# Design review: a minibinder for MurNAc alpha-1-phosphate uridylyltransferase

The target is MurNAc alpha-1-phosphate uridylyltransferase from Rhodobacterales, possibly one domain of it.

Target sequence: MTMPALLFAAGRGTRMAPLTDTQPKSLIEVAGKPLFDHAFDFVAEAACSPIVVNTHHFAEMMHAHLRGRAIRFSDETDYLRETGGGLRHARPLLSDGPIVTMNTDAVWQGPNPVQLLLDHWKPDMQCLLLLIARNNVHGHLGPGDFDCDENGRLRRGKEMIYSGAQIIRADLASEVPDEVFSMNVIWNRLIAENQLHGVTYPGNWCDVGQPESIPIAEAMLNV

Starting binder sequence: VLNPKAQKLLEGIIEFYERYPKLSEEAAAFADLTPEEQEQARAEQRARDGDDDDDRPSPLERLFSMSAEERERHGQEQLDKLLALLRQAQQ

Modelled complex:
Amino acid sequence: MTMPALLFAAGRGTRMAPLTDTQPKSLIEVAGKPLFDHAFDFVAEAACSPIVVNTHHFAEMMHAHLRGRAIRFSDETDYLRETGGGLRHARPLLSDGPIVTMNTDAVWQGPNPVQLLLDHWKPDMQCLLLLIARNNVHGHLGPGDFDCDENGRLRRGKEMIYSGAQIIRADLASEVPDEVFSMNVIWNRLIAENQLHGVTYPGNWCDVGQPESIPIAEAMLNV
Amino acid sequence: VLNPKAQKLLEGIIEFYERYPKLSEEAAAFADLTPEEQEQARAEQRARDGDDDDDRPSPLERLFSMSAEERERHGQEQLDKLLALLRQAQQ
């Protein structure tokens, strides 16, 4: 099955200032490679198609970086929609069914996170989050986002961090009446219905959310 | 003498050591606020942070849910991880 992917690249990256004063956060390099390309390579290696990228902040630089790639752009230069609104806005460029969504603000050490999601996806699922155990988390302050039971069902909790990678049925975003909303609106509804699933990433993960996170990420990657 | 990768990481460790106690104190002050004052503080924090494509809470907002004991343990765990990475990077 060829699954579409949406890569989130529209954010302003304010916490990465001054690096983001002159470039989008997604083009900041870690280990000699733009954050965007760390995520893109996983999506491409997993044979996701079509690949959609949303843009807002420094959209022209993103277009230039991605020139020649088989990518569709979801234009958000008018205003930011958050992740849920971004999915809803990009939906005409995606299929009707399940899609991968992938943040472009982290680096990974271990197996391909997108392939791991694909291997665990089941047709009766609504949404499958890729989670990071607390001990494997780098560059992230505070508690996790979810607890996961022995059957892979999620509830709000402190133990597991959402990695920024998921498979979600794209039509779930059409059920939200607001144009600007976070993915948490969808996830909280699914939790109430006992329909939010998770799988744990076996490797290490670093949130690249501040300039000092870059050396943390590079040390984690051992490069 | 630290190699360049380890030097950059050390600078981040120093910054963490200086910033984290201030964040923890701010989170403690938040716990003493009325519910109305807490909502105002969350709104002000969101306005300052203004940037997260996934709408994840800021580092400070995440600390609001922790007790003082949890924040102290968390800070030590983060420092221990950073020091382990520093030793790895220097090798």
């Amino acid at each position: 099955m060829t699954m579409p992917a949406l890569l989130f690249a529209a954010g302003r990256g304010t916490r990465m200032a001054p690096l983001t004063d002159t470039q989008p956060k997604s083009l900041i390099e870690v280990a000699g490679k733009p954050l965007f390309d760390h995520a893109f390579d996983f999506v491409a290696e997993a044979a996701c198609s079509p690949i959609v990228v949303n843009t807002h902040h420094f959209a022209e630089m993103m277009h230039a970086h991605l020139r020649g790639r088989a990518i569709r752009f979801s234009d958000e230069t008018d205003y930011l929609r958050e992740t849920g609104g971004g999915l809803r806005h990009a939906r005409p460029l995606l299929s009707d069914g399940p899609i991968v969504t992938m943040n472009t603000d982290a680096v990974w050490q271990g197996p391909n996170p997108v392939q791991l999601l694909l291997d665990h996806w089941k047709p009766d699922m609504q949404c499958l989050l890729l989670l990071i155990a607390r001990n494997n988390v780098h560059g992230h302050l505070g508690p996790g986002d979810f607890d996961c039971d022995e059957n892979g069902r999620l509830r709000r909790g402190k133990e597991m961090i959402y990695s920024g990678a998921q498979i979600i049925r794209a039509d779930l975003a059409s059920e939200v009446p607001d144009e600007v909303f976070s993915m948490n609106v969808i996830w909280n509804r699914l939790i109430a219905e006992n329909q939010l699933h998770g799988v744990t990433y076996p490797g290490n993960w670093c949130d690249v959310g501040q300039p000092e996170s870059i050396p943390i990420a590079e040390a984690m990657l051992n490069v | 003498v630290l190699n360049p990768k380890a030097q950059k990481l050390l600078e981040g460790i120093i910054e963490f050591y200086e910033r984290y106690p201030k964040l923890s104190e701010e989170a403690a002050a938040f716990a003493d606020l009325t519910p109305e004052e807490q909502e105002q503080a969350r709104a002000e924090q969101r306005a300052r942070d203004g940037d997260d494509d996934d709408d994840r809470p800021s580092p400070l907002e995440r600390l609001f849910s922790m007790s003082a004991e949890e924040r102290e343990r968390h800070g030590q765990e983060q420092l221990d991880k950073l020091l382990a990475l520093l030793r790895q990077a220097q090798q």

Nothing here was measured in a laboratory; every structure, contact and binding outcome below is computed.

## 1. Tyrosine in place of Leu63

Of the two, the starting design and the variant with tyrosine in place of Leu63, the better predicted binder is the starting design, by a large margin. Binder Leu63, on the third helix, has only a slight contact with the target's Gly142. Tyr63 shifts that light touch to the target's Leu141, while binder Gln78 loses its own contact with Leu141. Binder Asp52 gains a salt bridge with the target's Arg15, but binder Arg73 comes close to the target's Arg134, which has the same charge. The larger, more polar ring may suit this spot poorly, though the contacts alone hardly account for so large a drop. Leu63 stays.

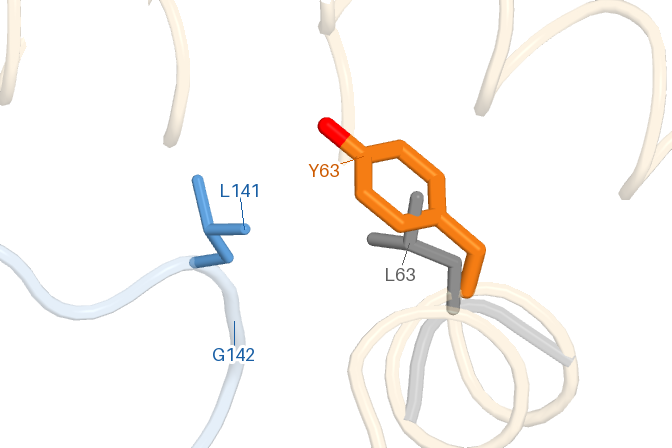
Tyrosine in place of Leu63, with the old side chain gray, the new one orange, and the target's Leu141 and Gly142 blue. In every panel, a dashed line is a polar contact in that particular model; the discussion ignores those that don't recur across predictions.

## 2. Glutamate in place of Arg19, phenylalanine in place of Tyr20, arginine in place of Lys81

Under these three mutations together, binding to the target is predicted to be worse. On the first helix, binder Arg19 forms a salt bridge with the target's Glu212 and a hydrogen bond with its Gln210; Glu19 keeps only a faint contact with Glu212. Phe20 rests more firmly on the target's Leu141 than Tyr20 does. On the fourth helix, Lys81 hydrogen-bonds to the target backbone at Arg134 and Val137, whereas Arg81 bonds to Asn135 instead. The likeliest cause is the reversed charge at position 19, now facing an acid, but the trial doesn't separate the three. None is kept.

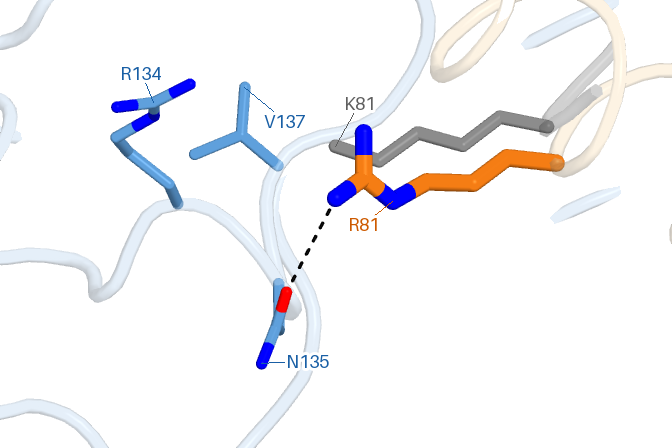
Arginine in place of Lys81, shown with the target's Arg134, Asn135 and Val137.

## 3. Histidine in place of Tyr20, alanine in place of Pro59, tyrosine in place of Leu63

These three mutations together are predicted to weaken affinity for the target greatly. Binder Tyr20 has a light contact with the target's Leu141, and His20 has no steady one. Pro59, on the third helix, lies against the target's Arg15 and Leu141; Ala59 keeps only a trace of the Leu141 contact. Tyr63 finds no lasting partner. New hydrogen bonds from binder Asp54 to the target's Thr83 don't make up the difference. Tyr63 was strongly unfavorable by itself in trial 1, so it probably contributes here, while the shares of the other two remain unknown. The starting design remains the best design so far.

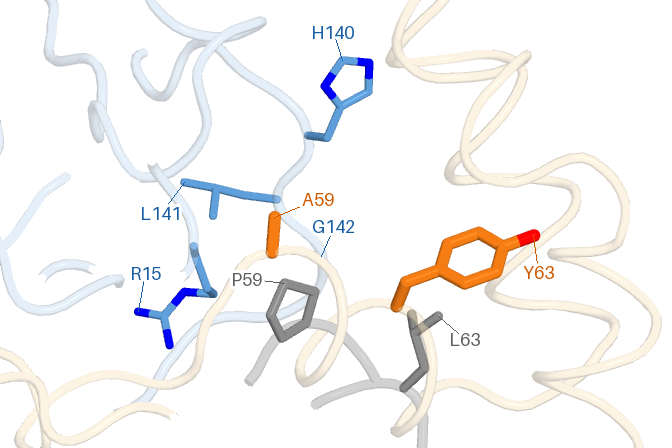
Alanine in place of Pro59 and tyrosine in place of Leu63, shown with the target's Arg15, His140, Leu141 and Gly142.

## 4. Leucine in place of Glu15, phenylalanine in place of Tyr20, glutamate in place of Asp51

The binder bearing these three mutations is expected to stick to the target about as well as the best design so far. Binder Glu15, on the first helix, sits near the target's Glu212, an unfavorable pairing of like charges; Leu15 lies against the same residue without the charge. Phe20 again makes a fuller contact with the target's Leu141. In the loop before the third helix, Asp51 touches the target's Arg12, and Glu51 joins it by a backbone-to-backbone hydrogen bond. Binder Gln78 loses its contact with Leu141. Small gains and losses may simply cancel. None of the three is carried forward.

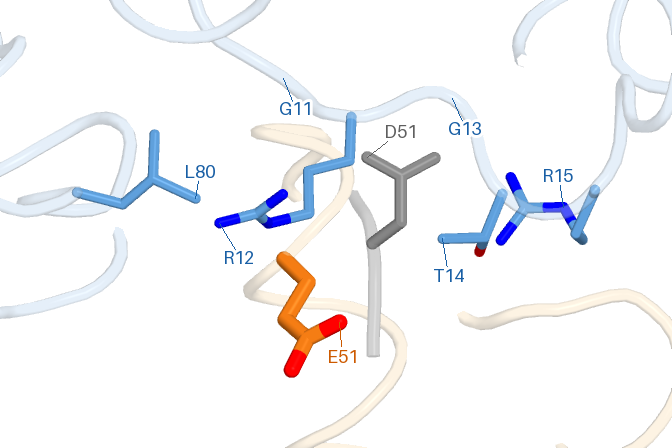
Glutamate in place of Asp51, shown with the target's Gly11, Arg12, Gly13, Thr14, Arg15 and Leu80.

## 5. Histidine in place of Asp51, histidine in place of Asp53, asparagine in place of Arg56

The effect of these three loop mutations on binding is predicted to be detrimental. Binder Arg56 holds a salt bridge with the target's Asp105; Asn56 has no charge to offer and instead hydrogen-bonds to the target backbone at Tyr162. His51 leaves the target's Arg12 for Leu80, and His53 gains only faint contacts with Glu82 and Thr83, where Asp53 had none. Loss of the Arg56 salt bridge is a plausible reason, although the three changes are not isolated. All are dropped.

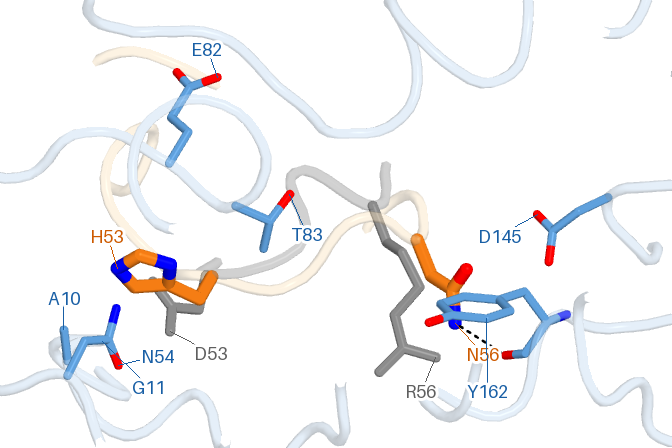
Histidine in place of Asp53 and asparagine in place of Arg56, shown with the target's Ala10, Gly11, Asn54, Glu82, Thr83, Asp145 and Tyr162.

## 6. Lysine in place of His74

Of the two, the best design so far and the variant with lysine in place of His74, the better predicted binder is the best design so far. Binder His74, on the fourth helix, rests against the target's Leu141 and Gly142 and hydrogen-bonds to the backbone of Gly142. Lys74 loses all of this and lies near the target's Arg134. Nearby, binder Glu70 gives up its salt bridge with the target's Lys158, and binder Ser65 its backbone hydrogen bond to that residue. A positive charge next to Arg134 is probably unwelcome. His74 stays.

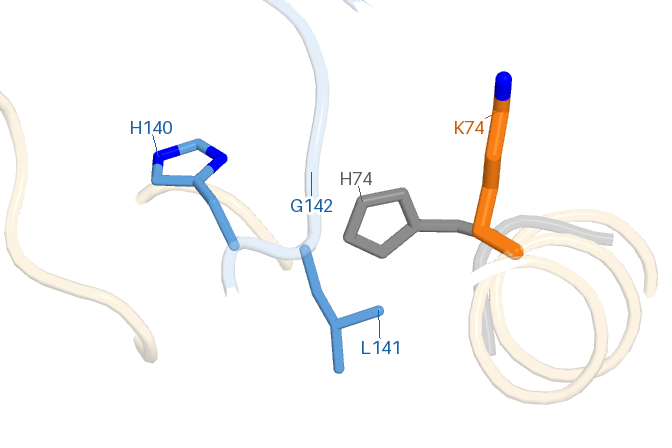
Lysine in place of His74, shown with the target's His140, Leu141 and Gly142.

## 7. Alanine in place of Gly12

Under alanine in place of Gly12, binding to the target is predicted to be better. Position 12 is on the first helix, where glycine has a slight contact with the target's Glu212. Ala12 keeps that and adds light contacts with Pro215 and Ile216. In the loop, binder Asp54 also gains hydrogen bonds to the target's Thr83. The likely reason is that a small nonpolar side chain fits here and adds a little contact; alanine also favors a helix more than glycine does. Ala12 is carried forward into the new best design.

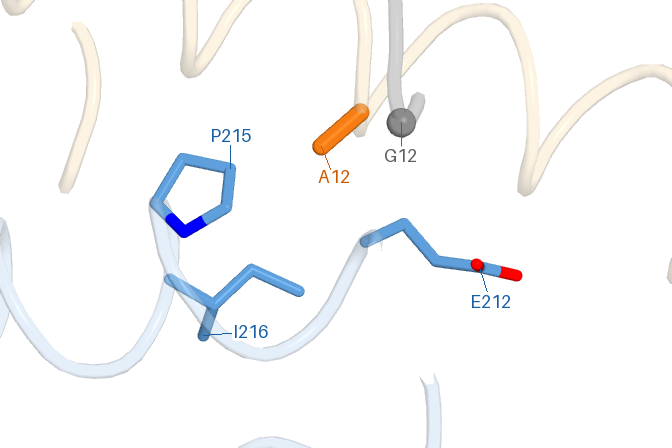
Alanine in place of Gly12, shown with the target's Glu212, Pro215 and Ile216.

## 8. Tyrosine in place of Arg62, leucine in place of Glu70, phenylalanine in place of His74

These three mutations together are predicted to weaken affinity for the target by a wide margin. In the best design so far, binder Arg62 forms a salt bridge with the target's Asp145, hydrogen-bonds to His140 and to the backbone of Pro143, and lies against His140 and Gly142. Glu70 lightly contacts the target's Lys158, and His74 engages Leu141 and Gly142. The variant's placement on the target is too uncertain for its new contacts to be read. Removing Arg62's charge opposite Asp145 may matter most, but no single change is isolated. All three are rejected.

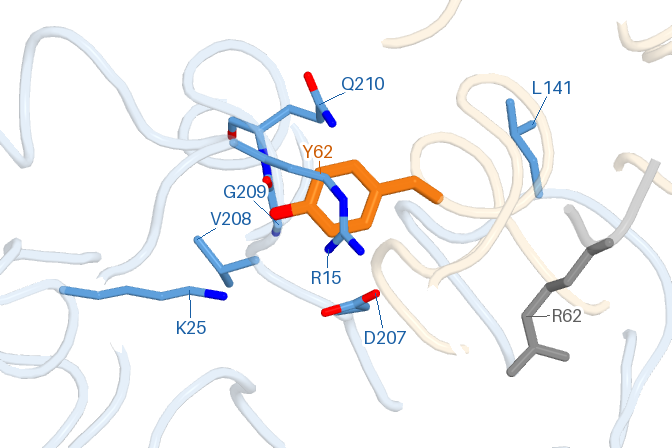
Tyrosine in place of Arg62, with the variant laid onto the earlier design's pose and the target's Arg15, Lys25, Leu141, Asp207, Val208, Gly209 and Gln210 drawn.

## 9. Arginine in place of Lys8, glutamate in place of Asp53, glutamine in place of Asp54

The binder bearing these three mutations is predicted to stick to the target about as well as the best design so far. On the first helix, Lys8 lightly touches the target's Pro215, while Arg8 forms a salt bridge with Glu218. In the loop, Asp53 gives up its salt bridge with the target's Arg15, and Glu53 finds no replacement. Asp54 leaves a hydrogen-bond network at Thr83, Ser182 and Asn184, and Gln54 builds another around Phe8, Asn103 and Thr104. One set of polar contacts seems to replace another. The mutations are not kept.

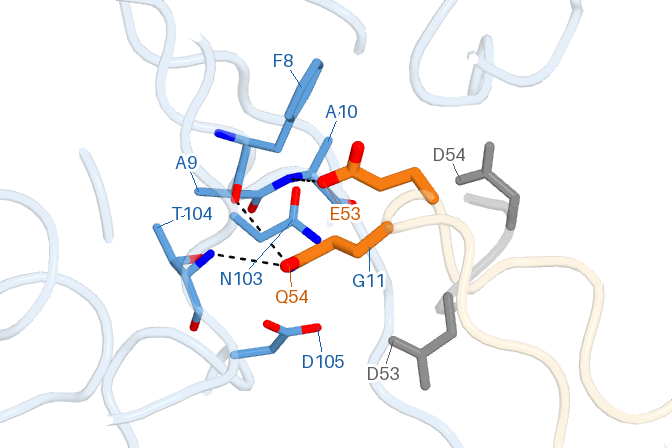
Glutamate in place of Asp53 and glutamine in place of Asp54, with the old binder laid onto the new pose and the target's Phe8, Ala9, Ala10, Gly11, Asn103, Thr104 and Asp105 drawn.

## 10. Threonine in place of Asp49

The effect of threonine in place of Asp49 on binding is predicted to be neutral. Binder Asp49, on the short second helix, lies against the target's Arg15, and Thr49 only grazes it. Binder Asp53 also lets go of Arg15, but Asp52 and Asp54 both form salt bridges with it. The nearby acids probably cover for the lost one. Asp49 stays.

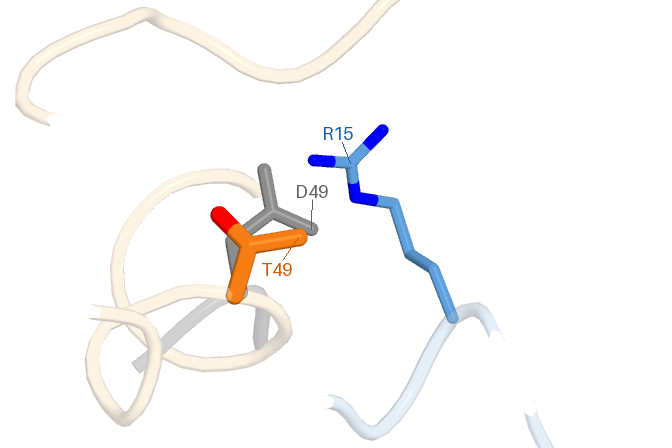
Threonine in place of Asp49, shown with the target's Arg15.

## 11. Isoleucine in place of Lys5, valine in place of Asp49, phenylalanine in place of Leu85

Of the two, the best design so far and the variant with these three mutations, the better predicted binder is the best design so far, by far. Near the start of the first helix, binder Lys5 lies against the target's Val223 and hydrogen-bonds to its backbone; Ile5 has no steady contact. Val49 leaves Arg15 for a slight touch on Thr14. On the fourth helix, Leu85 sits against the target's His138 and Ala219, and Phe85 swaps Ala219 for Met220. The loss of Lys5's polar contact may contribute, but the contacts don't show which change costs most. None is kept.

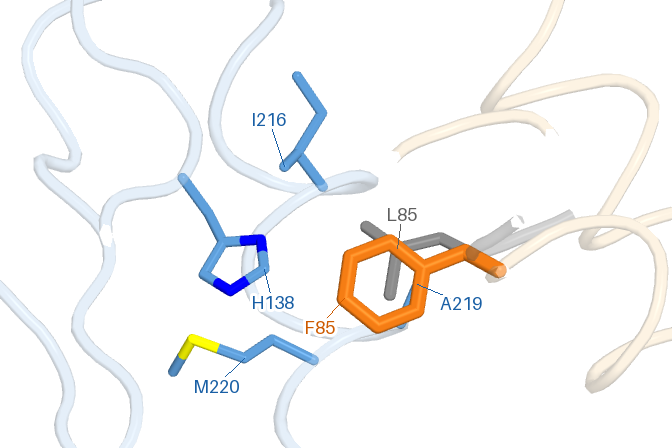
Phenylalanine in place of Leu85, shown with the target's His138, Ile216, Ala219 and Met220.

## 12. Arginine in place of Lys8, methionine in place of Pro21, leucine in place of Lys81

Under these three mutations together, binding to the target is predicted to be better. Arg8 touches the target's Pro215 as lightly as Lys8 does, and position 21, on the first helix, has no steady contact before or after. Leu81 trades Lys81's hydrogen bonds to the backbone of Arg134 and Val137 for contact with the target's Asn135. Binder Leu9 and Ala12 settle more firmly against Ala219, Pro215 and Glu212. Taking a positive charge away from the area near Arg134 may help, but the gain belongs to the group. All three are carried forward.

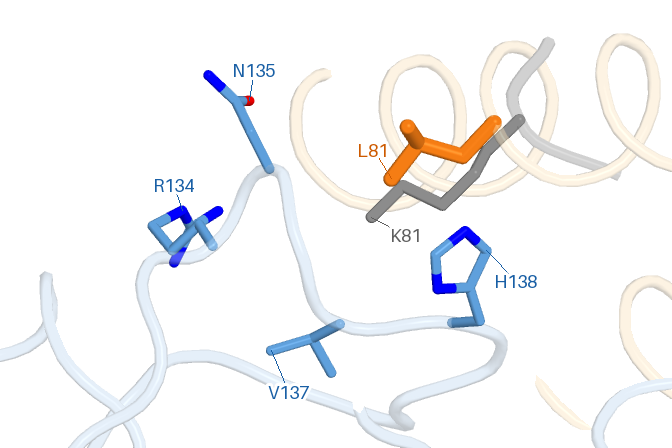
Leucine in place of Lys81, shown with the target's Arg134, Asn135, Val137 and His138.

## 13. Arginine in place of Lys22, tyrosine in place of Leu23, alanine in place of Gly50

These three mutations together are predicted to leave affinity for the target as it is. On the first helix, position 22 has no steady contact with either side chain, and Tyr23 rests on the target's Leu141 just as Leu23 does. In the loop, Ala50 adds a faint contact with Leu80. Leucine and tyrosine probably both offer enough nonpolar surface to cover Leu141. The best design so far is unchanged.

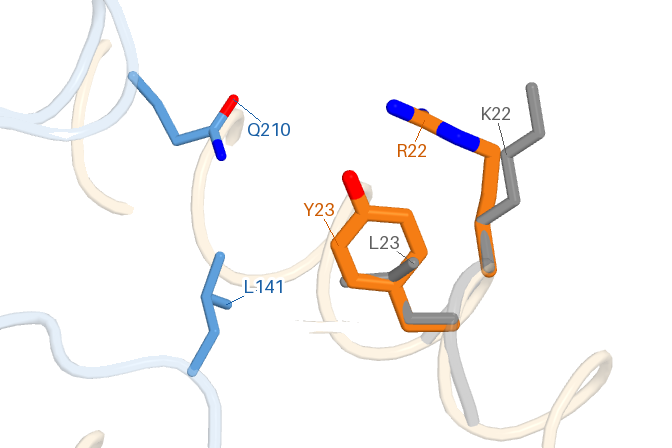
Arginine in place of Lys22 and tyrosine in place of Leu23, shown with the target's Leu141 and Gln210.

## 14. Asparagine in place of Asp53

The binder bearing asparagine in place of Asp53 is predicted to stick to the target as well as the best design so far. Asp53, in the loop, has no steady contact in that design. Asn53 lies against the target's Ala10 and hydrogen-bonds to the target's Asn54. Next door, binder Asp55 exchanges a hydrogen bond with Asn103 for one with Thr83. This exchange may offset the new contacts. Asp53 stays.

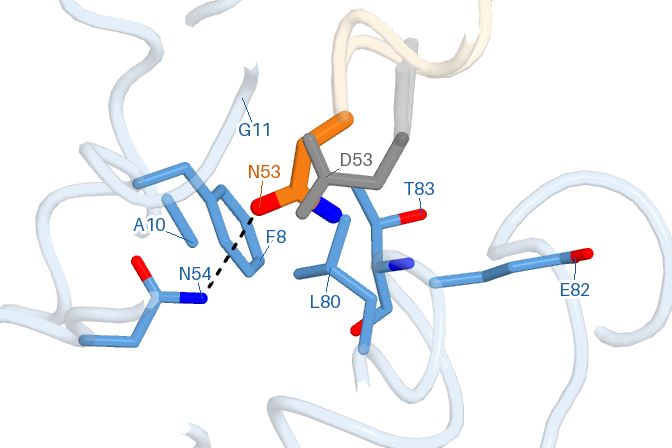
Asparagine in place of Asp53, shown with the target's Phe8, Ala10, Gly11, Asn54, Leu80, Glu82 and Thr83.

## 15. Phenylalanine in place of Arg48, alanine in place of Leu63, lysine in place of Glu70

The effect of these three mutations on binding is predicted to be detrimental. On the second helix, Phe48 touches the target's Thr14 as faintly as Arg48 does. Ala63 loses Leu63's light contacts with Leu141 and Gly142. On the fourth helix, Glu70 forms a salt bridge with the target's Lys158, and Lys70 has no steady contact. Placing like charges together at position 70 is a likely cause, though not an isolated one. All three are dropped.

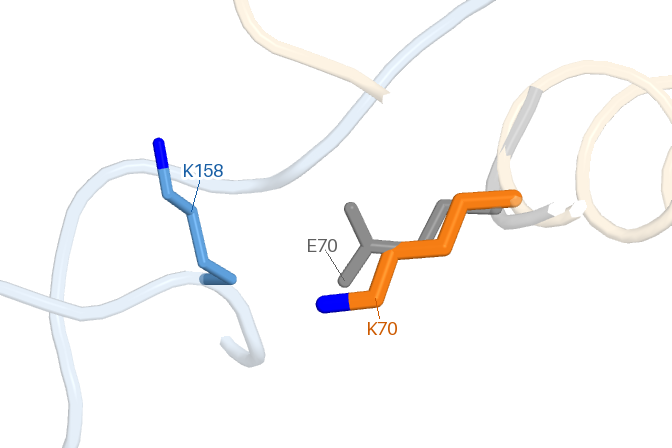
Lysine in place of Glu70, shown with the target's Lys158.

## 16. Alanine in place of Glu15

Of the two, the best design so far and the variant with alanine in place of Glu15, neither is predicted to be the better binder. Glu15 lies against the target's Glu212 despite the like charges, and Ala15 keeps the contact without the charge. Relief from repulsion may be offset by the smaller side chain. Glu15 stays.

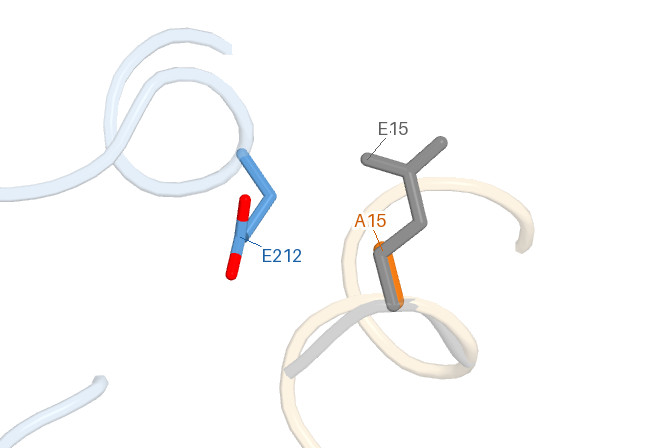
Alanine in place of Glu15, shown with the target's Glu212.

## The final design

The overall best is the design from trial 12, which carries Arg8, Ala12, Met21 and Leu81. It is predicted to bind far better than the starting design.

Final binder sequence: VLNPKAQRLLEAIIEFYERYMKLSEEAAAFADLTPEEQEQARAEQRARDGDDDDDRPSPLERLFSMSAEERERHGQEQLDLLLALLRQAQQ

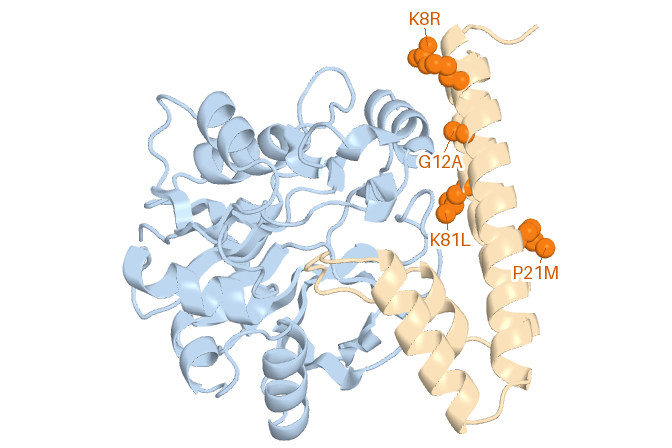
The whole final complex, with the target pale blue, the binder pale orange, and the side chains that differ from the start as orange spheres.

## What this target wants from a binder

The predictions favor a first helix with a nonpolar face: Leu9 and Ala12 against the target's Pro215, Ile216 and Ala219, and Phe16, Tyr20 and Leu23 against Leu141. Small is enough at position 12, where alanine alone improves on glycine. Position 15 is tolerant.

Around this face, they favor charges that match the target's: Arg19 for Glu212, Arg56 for Asp105, Arg62 for Asp145 and Glu70 for Lys158. Every group that removes one of these does worse, though none of the four was tested alone.

On the later helices, keep His74, since lysine alone is unfavorable, and Leu63, since tyrosine alone is strongly so. Leucine at position 81 belongs to a winning group and arginine to a losing one, which hints, without proof, that a nonpolar side chain suits it. Leu85 is best left alone, as its one replacement came in a group that fell far.

The acidic loop near Arg15 and Thr83 is more forgiving: asparagine at position 53 changes little, and so does threonine at nearby position 49. What to avoid, above all, is placing positive charge near Arg134 or Lys158, or negative charge at position 19 facing Glu212.